# Side-chain replacements in a nanobody against a MORN repeat protein

Our target was a MORN repeat protein from Pseudonocardiaceae.

Target sequence: MRVSSDETTMDSTSRVLHHGRPFTGELVDTDEEGSTVAITTYAYGIEHGPQQEWYANGAKQLKGQCERGAAVGEWRRWHPNGQLAEYNLFNKYGELLRLQRWDDAGTLLEDRGSGVTRSL

Starting nanobody, numbered sequentially along the chain: EVQLVESGGGVVQPGGSLRLSCAASGFTLSDNVNYWYRQAAGIERELIASILPNGATEYVDSVKGRFTISRDNSENTMYLQMNSLRAEDTGLYYCASLLPLGPGSPFKYTYWGQGTLVTVSS

Predicted starting complex, target first:
């Protein structure tokens, strides 16, 4: 099920609701011109599944996935010019295993790891 | 620096009770979703209880009515009261918190404590 963010509310536990019920499906955010800027996947009102964001010009901004509200697996963020800005690797329990950052010219600024790789 | 420190594990007979504690530092528990997980030997970690910022709680069916998660905001500590313990409750118990990925980020990651061992044996 795919719905607009304008059709949703949030309860006191920060769950996303649709028609007064915890939402399961895709939530679509659009800018003032109607362009899609985010698709957020939920299960029972909590982030679960693919997560994507775009800049207003349609360029990719963010891609990853959640389980029960926490980031898992590979996450990528890009600069507006399309250069990779950030890479994060989380294990299936949501622990950060690797972080890399670049500036908008592609220069590596930071590269850290836990020394433990799981499920890569 | 963020820390979660579990305590209160031990050996207990079936039908007994234990209370686990999870002391947090470097962040405020009541601003975040917090969890208790457990892990028996040879299986994956299992979420067993959660407590939300507003105090709402959820439990997995296997512990409903036996376990109670709670939080003391003045001590920045959460608890798991475990009653009517069974052999299948044996395992390493972790507290965990769902924390922001970075300052102001809408995205979150899970921070884990080191675990406290609970053994239920006759």
């Amino acid at each position: 099920m795919r719905v607009s963010s304008d059709e949703t509310t949030m309860d006191s536990t920060s769950r996303v609701l649709h028609h007064g019920r915890p939402f399961t499906g895709e939530l679509v955010d659009t800018d003032e011109e109607g362009s899609t800027v985010a698709i957020t996947t939920y299960a029972y009102g909590i982030e679960h599944g693919p997560q994507q964001e775009w800049y207003a010009n349609g360029a990719k901004q963010l891609k990853g996935q959640c389980e029960r509200g926490a980031a898992v697996g590979e996450w990528r963020r890009w600069h507006p010019n399309g250069q990779l800005a950030e890479y994060n690797l989380f294990n299936k329990y949501g622990e950060l295993l690797r972080l890399q950052r670049w500036d908008d010219a592609g220069t590596l600024l930071e590269d850290r790891g836990s020394g433990v790789t799981r499920s890569l | 620096e963020v820390q979660l420190v579990e305590s209160g594990g031990g050996v207990v007979q079936p039908g007994g009770s234990l209370r686990l504690s999870c002391a947090a530092s470097g962040f405020t528990l009541s601003d975040n979703v917090n969890y208790w997980y457990r892990q028996a030997a040879g299986i994956e970690r299992e979420l067993i209880a959660s407590i939300l910022p507003n105090g709402a709680t959820e439990y997995v069916d296997s512990v409903k009515g036996r376990f109670t998660i709670s939080r003391d905001n003045s001590e920045n500590t959460m608890y798991l009261q475990m009653n009517s313990l069974r052999a299948e409750d044996t395992g390493l118990y972790y507290c965990a918190s769902l924390l922001p990925l970075g300052p102001g980020s809408p995205f979150k990651y899970t921070y884990w404590g080191q675990g406290t061992l609970v053994t239920v044996s006759s």

Every structure and binding outcome here came from computational prediction, not measurement.

## Step 1: Positions 58, 101 and 107

We began with aspartate in place of the binder's Glu58, glycine in place of Leu101 and methionine in place of Phe107. The prediction was reduced affinity.

Glu58, in CDR2, had formed a salt bridge with target Arg15. In CDR3, Leu101 had rested on target Phe90, and Phe107 on target Glu53, Leu62 and Trp75. Shortening the acid and removing the leucine side chain may have weakened both patches, but the variant had no reliable pose to inspect. The starting design remained our incumbent, the best so far.

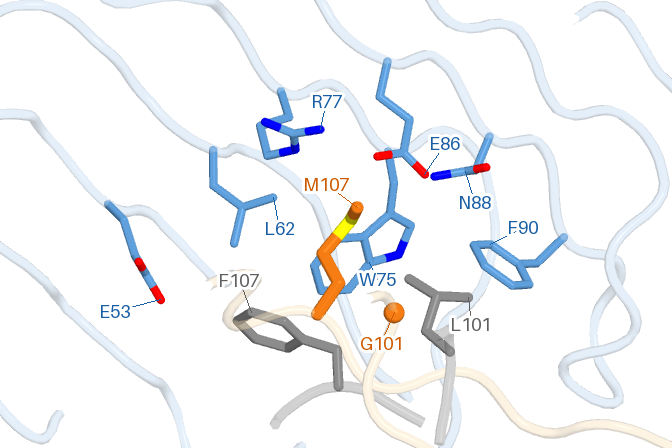
Methionine in place of Phe107 and glycine in place of Leu101, near target Leu62, Trp75 and Phe90, with old side chains gray, new ones orange and target residues blue. Throughout, dashed lines are the polar contacts of just the one model drawn; the text follows the consensus of the predictions, so the two can differ.

## Step 2: Positions 107, 108 and 109

Next came lysine in place of Phe107, phenylalanine in place of Lys108 and leucine in place of Tyr109. Set against the incumbent, this was a weaker predicted binder.

Lys108 had shared a backbone hydrogen bond with target Ala71, while Tyr109 had leaned on target Phe90. The new contacts were uncertain, though burying a charge beside target Leu62 and Trp75 could have been costly.

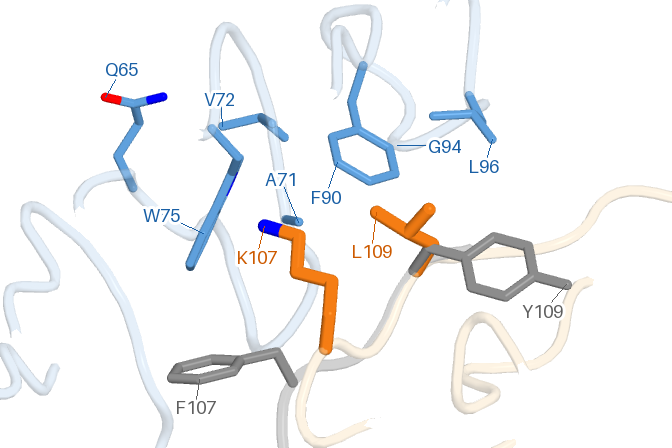
Lysine in place of Phe107 and leucine in place of Tyr109, overlaid on the earlier pose near target Trp75 and Phe90.

## Step 3: Positions 35, 54 and 101

This variant had isoleucine in place of Tyr35, proline in place of Asn54 and valine in place of Leu101. It showed poorer predicted binding.

Tyr35, in CDR1, had only grazed target Arg68. Asn54, in CDR2, had hydrogen-bonded to target Ser12 and touched Thr13. Proline lacks that amide and valine has less reach than leucine, but without a dependable pose these remained possible explanations.

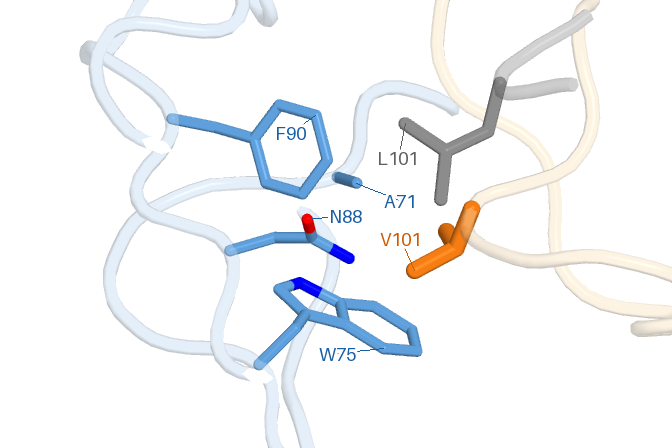
Valine in place of Leu101, near target Trp75 and Phe90.

## Step 4: Positions 28, 101, 108 and 110

Carrying leucine in place of Thr28, serine in place of Leu101, arginine in place of Lys108 and leucine in place of Thr110, the binder was impaired in predicted binding.

Thr28, in CDR1, had made no lasting contact, whereas Thr110, in CDR3, had lain against target Gly94, their backbones hydrogen-bonded. The variant could not be placed reliably. Small, polar serine was perhaps a poor partner for target Phe90.

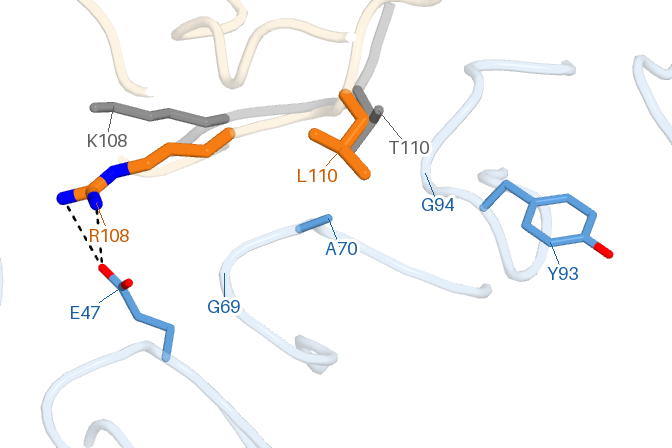
Leucine in place of Thr110 and arginine in place of Lys108, near target Ala70, Tyr93 and Gly94.

## Step 5: Position 35

Proline in place of Tyr35, on its own, was predicted to reduce affinity.

Losing a glancing contact with target Arg68 hardly explained that, and no trustworthy pose emerged. Proline restricts the backbone and lacks an amide hydrogen, so it may have disturbed the nanobody's own fold.

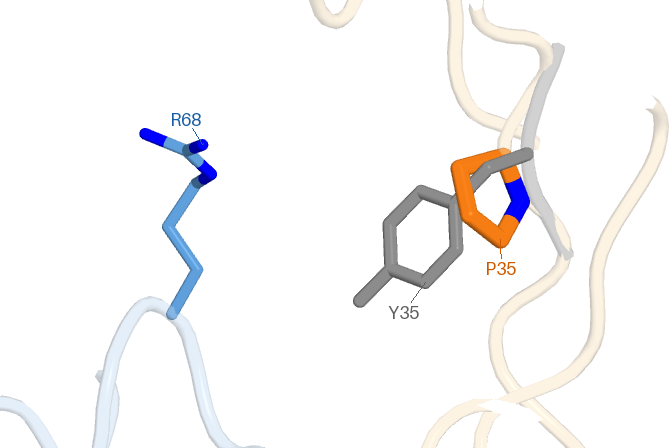
Proline in place of Tyr35, overlaid on the earlier pose near target Arg68.

## Step 6: Positions 54, 58 and 98

Here we had threonine in place of Asn54, glutamine in place of Glu58 and tyrosine in place of Leu98. Beside the incumbent, this was a weaker modelled binder.

Leu98, in CDR3, had fitted against target Gly69 and Ala70. Tyrosine may have crowded that spot, and neutral glutamine could not keep the salt bridge to target Arg15. With the pose unresolved, the fate of the bonds to target Ser12 was unknown.

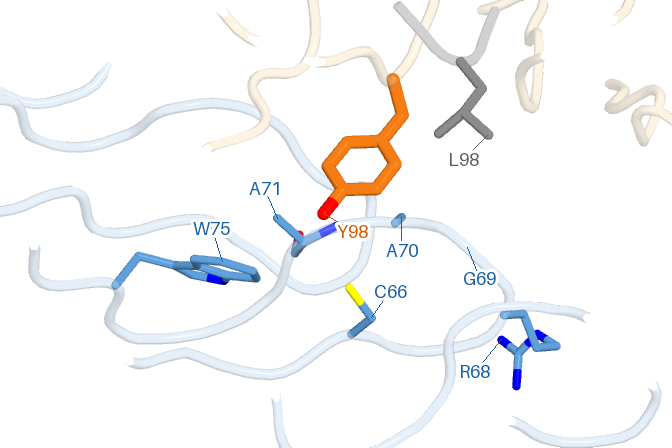
Tyrosine in place of Leu98, near target Gly69 and Ala70.

## Step 7: Positions 56, 98, 101 and 109

This step combined serine in place of Ala56, tyrosine in place of Leu98, tryptophan in place of Leu101 and phenylalanine in place of Tyr109. It showed poorer computed binding.

Ala56, in CDR2, had merely brushed target Thr13. Larger rings where the leucines had met target Gly69, Ala70 and Phe90 may have been hard to accommodate, although the modelled complex was too uncertain to tell.

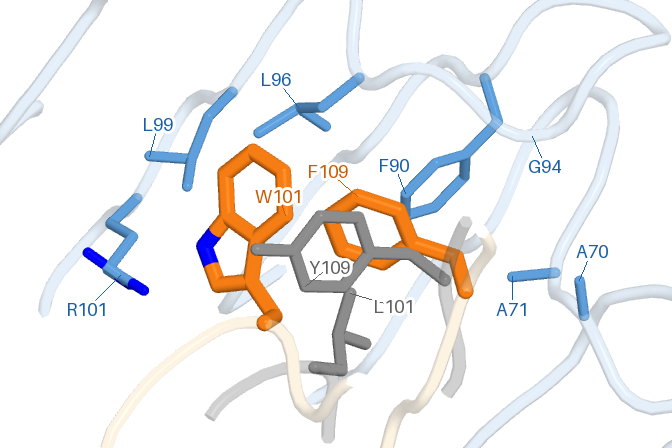
Tryptophan in place of Leu101 and phenylalanine in place of Tyr109, overlaid on the earlier pose near target Phe90 and Leu96.

## Step 8: Positions 101, 102, 107 and 110

With serine in place of Leu101, glutamate in place of Gly102, tyrosine in place of Phe107 and leucine in place of Thr110, predicted binding was impaired.

Gly102 had no steady partner but may have given CDR3 useful flexibility. Serine and tyrosine added hydroxyls where the loop had met target Phe90, Leu62 and Trp75, a possible mismatch that no reliable pose could confirm.

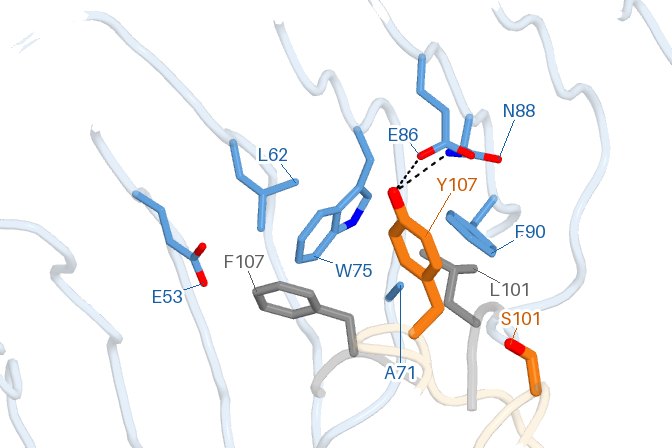
Tyrosine in place of Phe107 and serine in place of Leu101, near target Leu62, Trp75 and Phe90.

## Step 9: Position 107

Isoleucine in place of Phe107 was predicted to enhance affinity greatly.

The ring had touched target Glu53, Leu62 and Trp75. Isoleucine kept Trp75 and picked up target Phe90, which the binder's Leu101 gave up. Its compact, beta-branched shape apparently fitted these aromatic residues better. This variant became the incumbent.

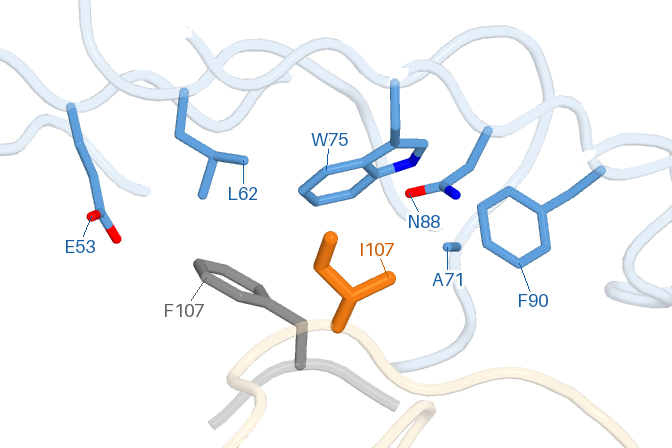
Isoleucine in place of Phe107, near target Leu62, Trp75 and Phe90.

## Step 10: Positions 52, 98, 101 and 109

Then came methionine in place of Leu52, histidine in place of Leu98, isoleucine in place of Leu101 and phenylalanine in place of Tyr109. Against the incumbent, this was a far weaker predicted binder.

The nanobody sat differently. Position 52, in CDR2, moved from target Thr13 to Ser12, position 101 from target Leu96 to Trp75, and position 109 from target Phe90 to Ala71. His98 hydrogen-bonded to target Ser14 and Glu47, which seemingly did not repay the lost packing.

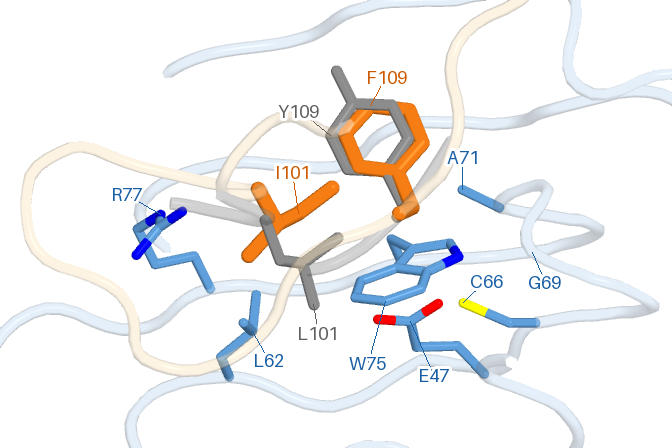
Isoleucine in place of Leu101 and phenylalanine in place of Tyr109, near target Ala71 and Trp75, with the old binder overlaid on the new pose.

## Step 11: Position 98

The variant with glutamate in place of Leu98 showed poorer predicted binding.

Glutamate scarcely reached target Gly69 and Ala70, and the backbone bond between Lys108 and target Ala71 disappeared. Nonpolar packing here probably helped hold the rest of CDR3 in position.

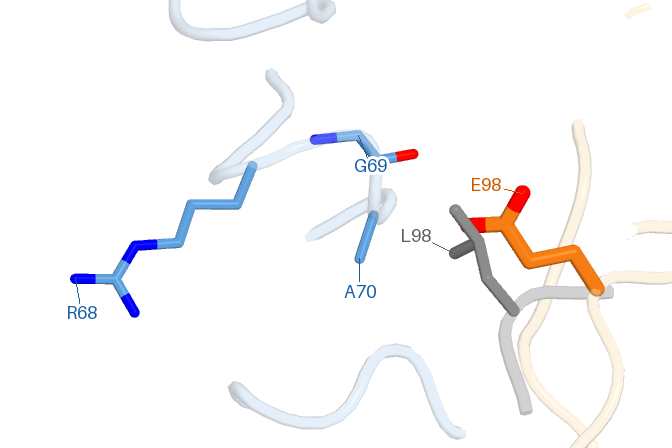
Glutamate in place of Leu98, near target Arg68, Gly69 and Ala70.

## Step 12: Positions 35, 108 and 109

Carrying phenylalanine in place of Tyr35, proline in place of Lys108 and arginine in place of Tyr109, the binder improved in predicted binding.

Pro108 kept the backbone bond to target Ala71 and nestled against target Cys66, Ala70, Ala71 and Trp75. Arg109 retained target Phe90 and added Leu96, despite the like charge of target Arg112 nearby. Phe35 made no steady contact, while Pro106 gained target Leu62. The added packing may have helped, but no replacement was tested alone. All three entered the incumbent.

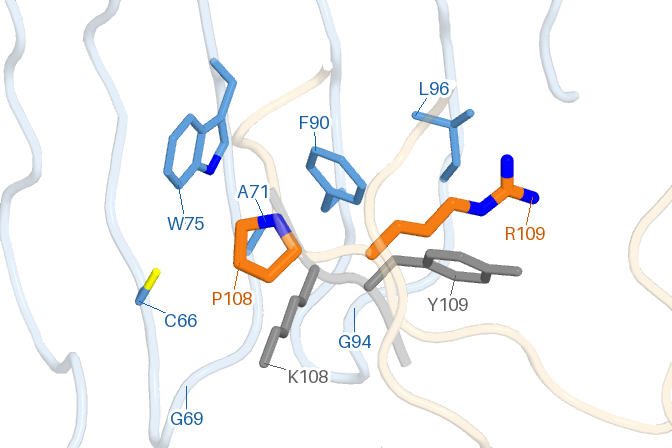
Proline in place of Lys108 and arginine in place of Tyr109, near target Ala71, Trp75, Phe90 and Leu96.

## Step 13: Position 52

Tyrosine in place of Leu52 was predicted to be roughly affinity-neutral.

Either side chain lay against target Thr13, and the hydroxyl found no partner. The incumbent kept leucine.

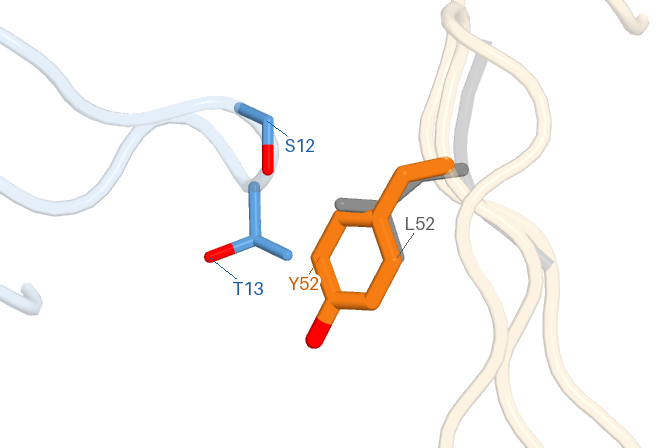
Tyrosine in place of Leu52, near target Ser12 and Thr13.

## Step 14: Positions 98, 101, 106 and 107

This step brought glycine in place of Leu98, tyrosine in place of Leu101, alanine in place of Pro106 and leucine in place of Ile107. Compared with the incumbent, it was a far weaker modelled binder.

Together, the old residues had covered target Gly69, Ala70, Leu99, Leu62, Trp75 and Phe90. No convincing pose remained. Glycine and alanine may have both removed packing and loosened the loop.

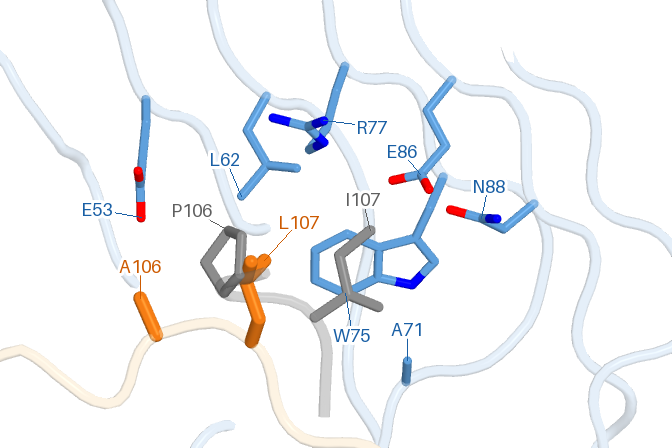
Leucine in place of Ile107 and alanine in place of Pro106, overlaid on the earlier pose near target Leu62 and Trp75.

## Step 15: Positions 52, 108, 109 and 110

The next variant had tyrosine in place of Leu52, lysine in place of Pro108, tyrosine in place of Arg109 and asparagine in place of Thr110. It showed better predicted binding.

This time Tyr52 hydrogen-bonded to target Arg15 while keeping Thr13. Asn110 preserved the contacts with target Gly94 and added a hydrogen bond to the backbone of target Tyr93. Lys108 gave up proline's packing but held the bond to target Ala71. Tyr109 covered target Phe90 and Leu96 without the charge conflict, and Leu101 gained those same partners. Any of these could have contributed, and all four replacements passed into the incumbent.

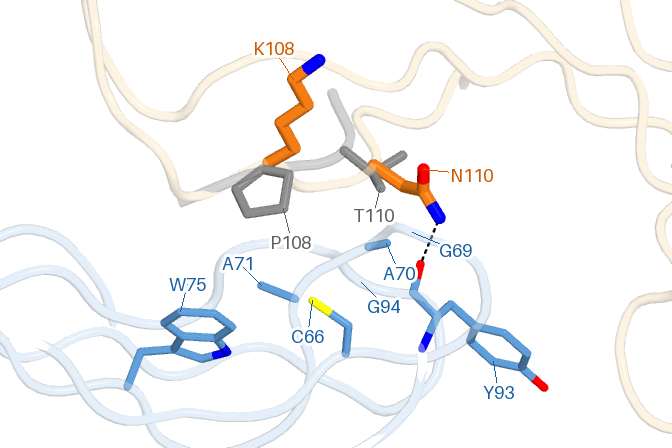
Lysine in place of Pro108 and asparagine in place of Thr110, near target Ala71, Tyr93 and Gly94.

## Step 16: Positions 52, 58 and 109

With phenylalanine in place of Tyr52, aspartate in place of Glu58 and phenylalanine in place of Tyr109, computed binding was impaired.

The rings kept their packing partners, but target Arg15 lost its hydrogen bond from position 52 and its salt bridge from position 58. That suggested the hydroxyl at 52, glutamate's longer reach, or both mattered.

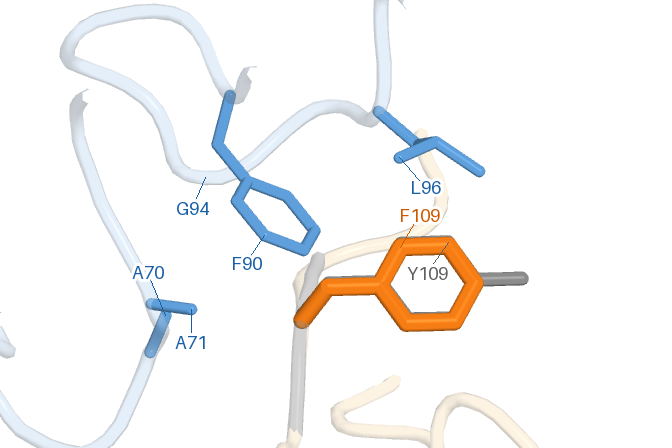
Phenylalanine in place of Tyr109, near target Phe90 and Leu96.

## Step 17: Position 110

For phenylalanine in place of Asn110, the prediction was reduced affinity.

Phe110 held on to target Gly94 and added Ala70, but the hydrogen bond to target Tyr93 vanished, and Tyr109 lost target Leu96. A small polar group apparently suited this exposed backbone better than extra bulk.

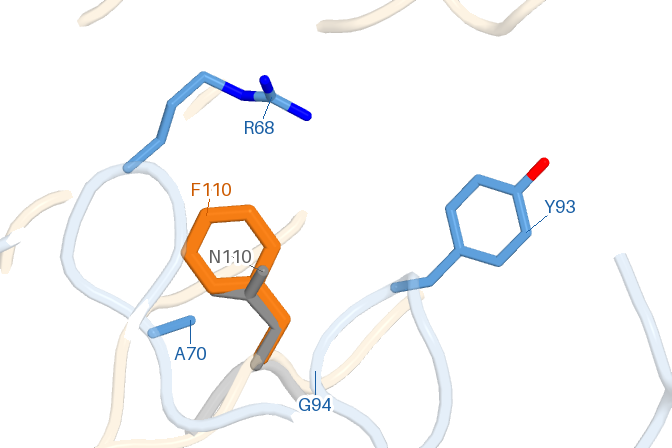
Phenylalanine in place of Asn110, near target Ala70, Tyr93 and Gly94.

## Step 18: Position 103

Serine in place of Pro103 gave a predicted binder about equivalent to the incumbent.

Neither residue at this CDR3 position steadily engaged the target. Elsewhere, framework Glu44 gained a hydrogen bond to target Tyr93 while Tyr109 lost target Leu96, perhaps an even trade. The incumbent kept proline.

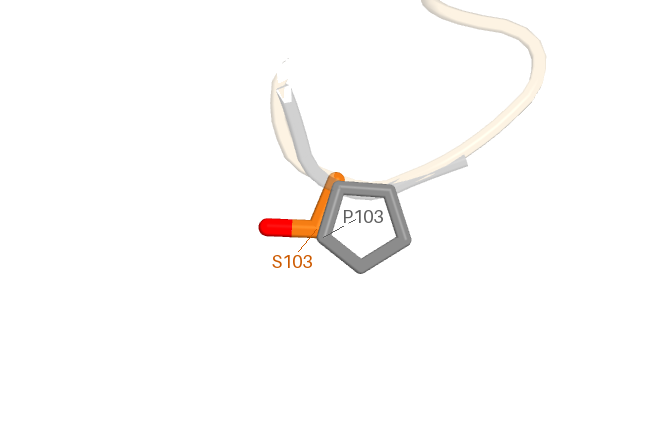
Serine in place of Pro103, with no target residue close enough to be drawn.

## What the target wants from a binder

The best design came from step 15 and was predicted to bind far better than the start. It carried phenylalanine in place of Tyr35, tyrosine in place of Leu52, isoleucine in place of Phe107 and asparagine in place of Thr110.

Final sequence: EVQLVESGGGVVQPGGSLRLSCAASGFTLSDNVNFWYRQAAGIERELIASIYPNGATEYVDSVKGRFTISRDNSENTMYLQMNSLRAEDTGLYYCASLLPLGPGSPIKYNYWGQGTLVTVSS

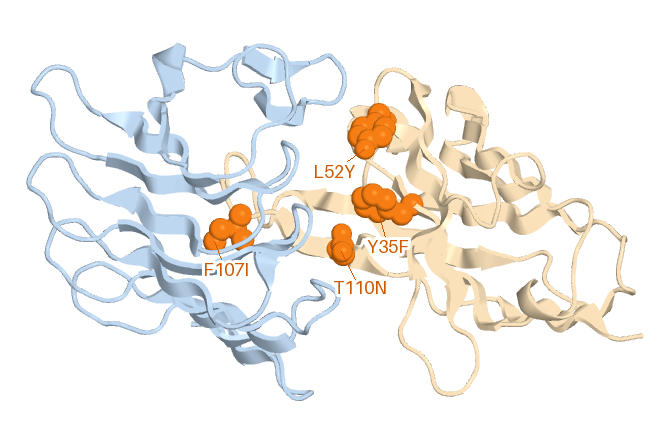
The final complex, with the target pale blue, the binder pale orange and side chains that differ from the start as orange spheres.

The predictions favored a closely fitted, largely nonpolar CDR3 surface. Ile107, against target Leu62, Trp75 and Phe90, had the clearest support. Around it, Leu98 covered target Gly69 and Ala70, Pro106 met target Leu62, and Leu101 and Tyr109 shared target Phe90 and Leu96. Position 108 bonded through its backbone to target Ala71 as either lysine or proline.

They also favored polar groups with suitable reach: Asn110 for the backbone of target Tyr93, Tyr52 and Glu58 for target Arg15, and Asn54 for target Ser12. The framework contacts, never varied, paired Glu44 with target Lys92 and set Arg45 and Trp112 against target Tyr93.

Single replacements argued against proline at 35, glutamate at 98 and phenylalanine at 107 or 110. Combined replacements argued, less directly, against shortening or neutralizing Glu58 and against exchanging the CDR3 leucines for tiny residues or bulky rings.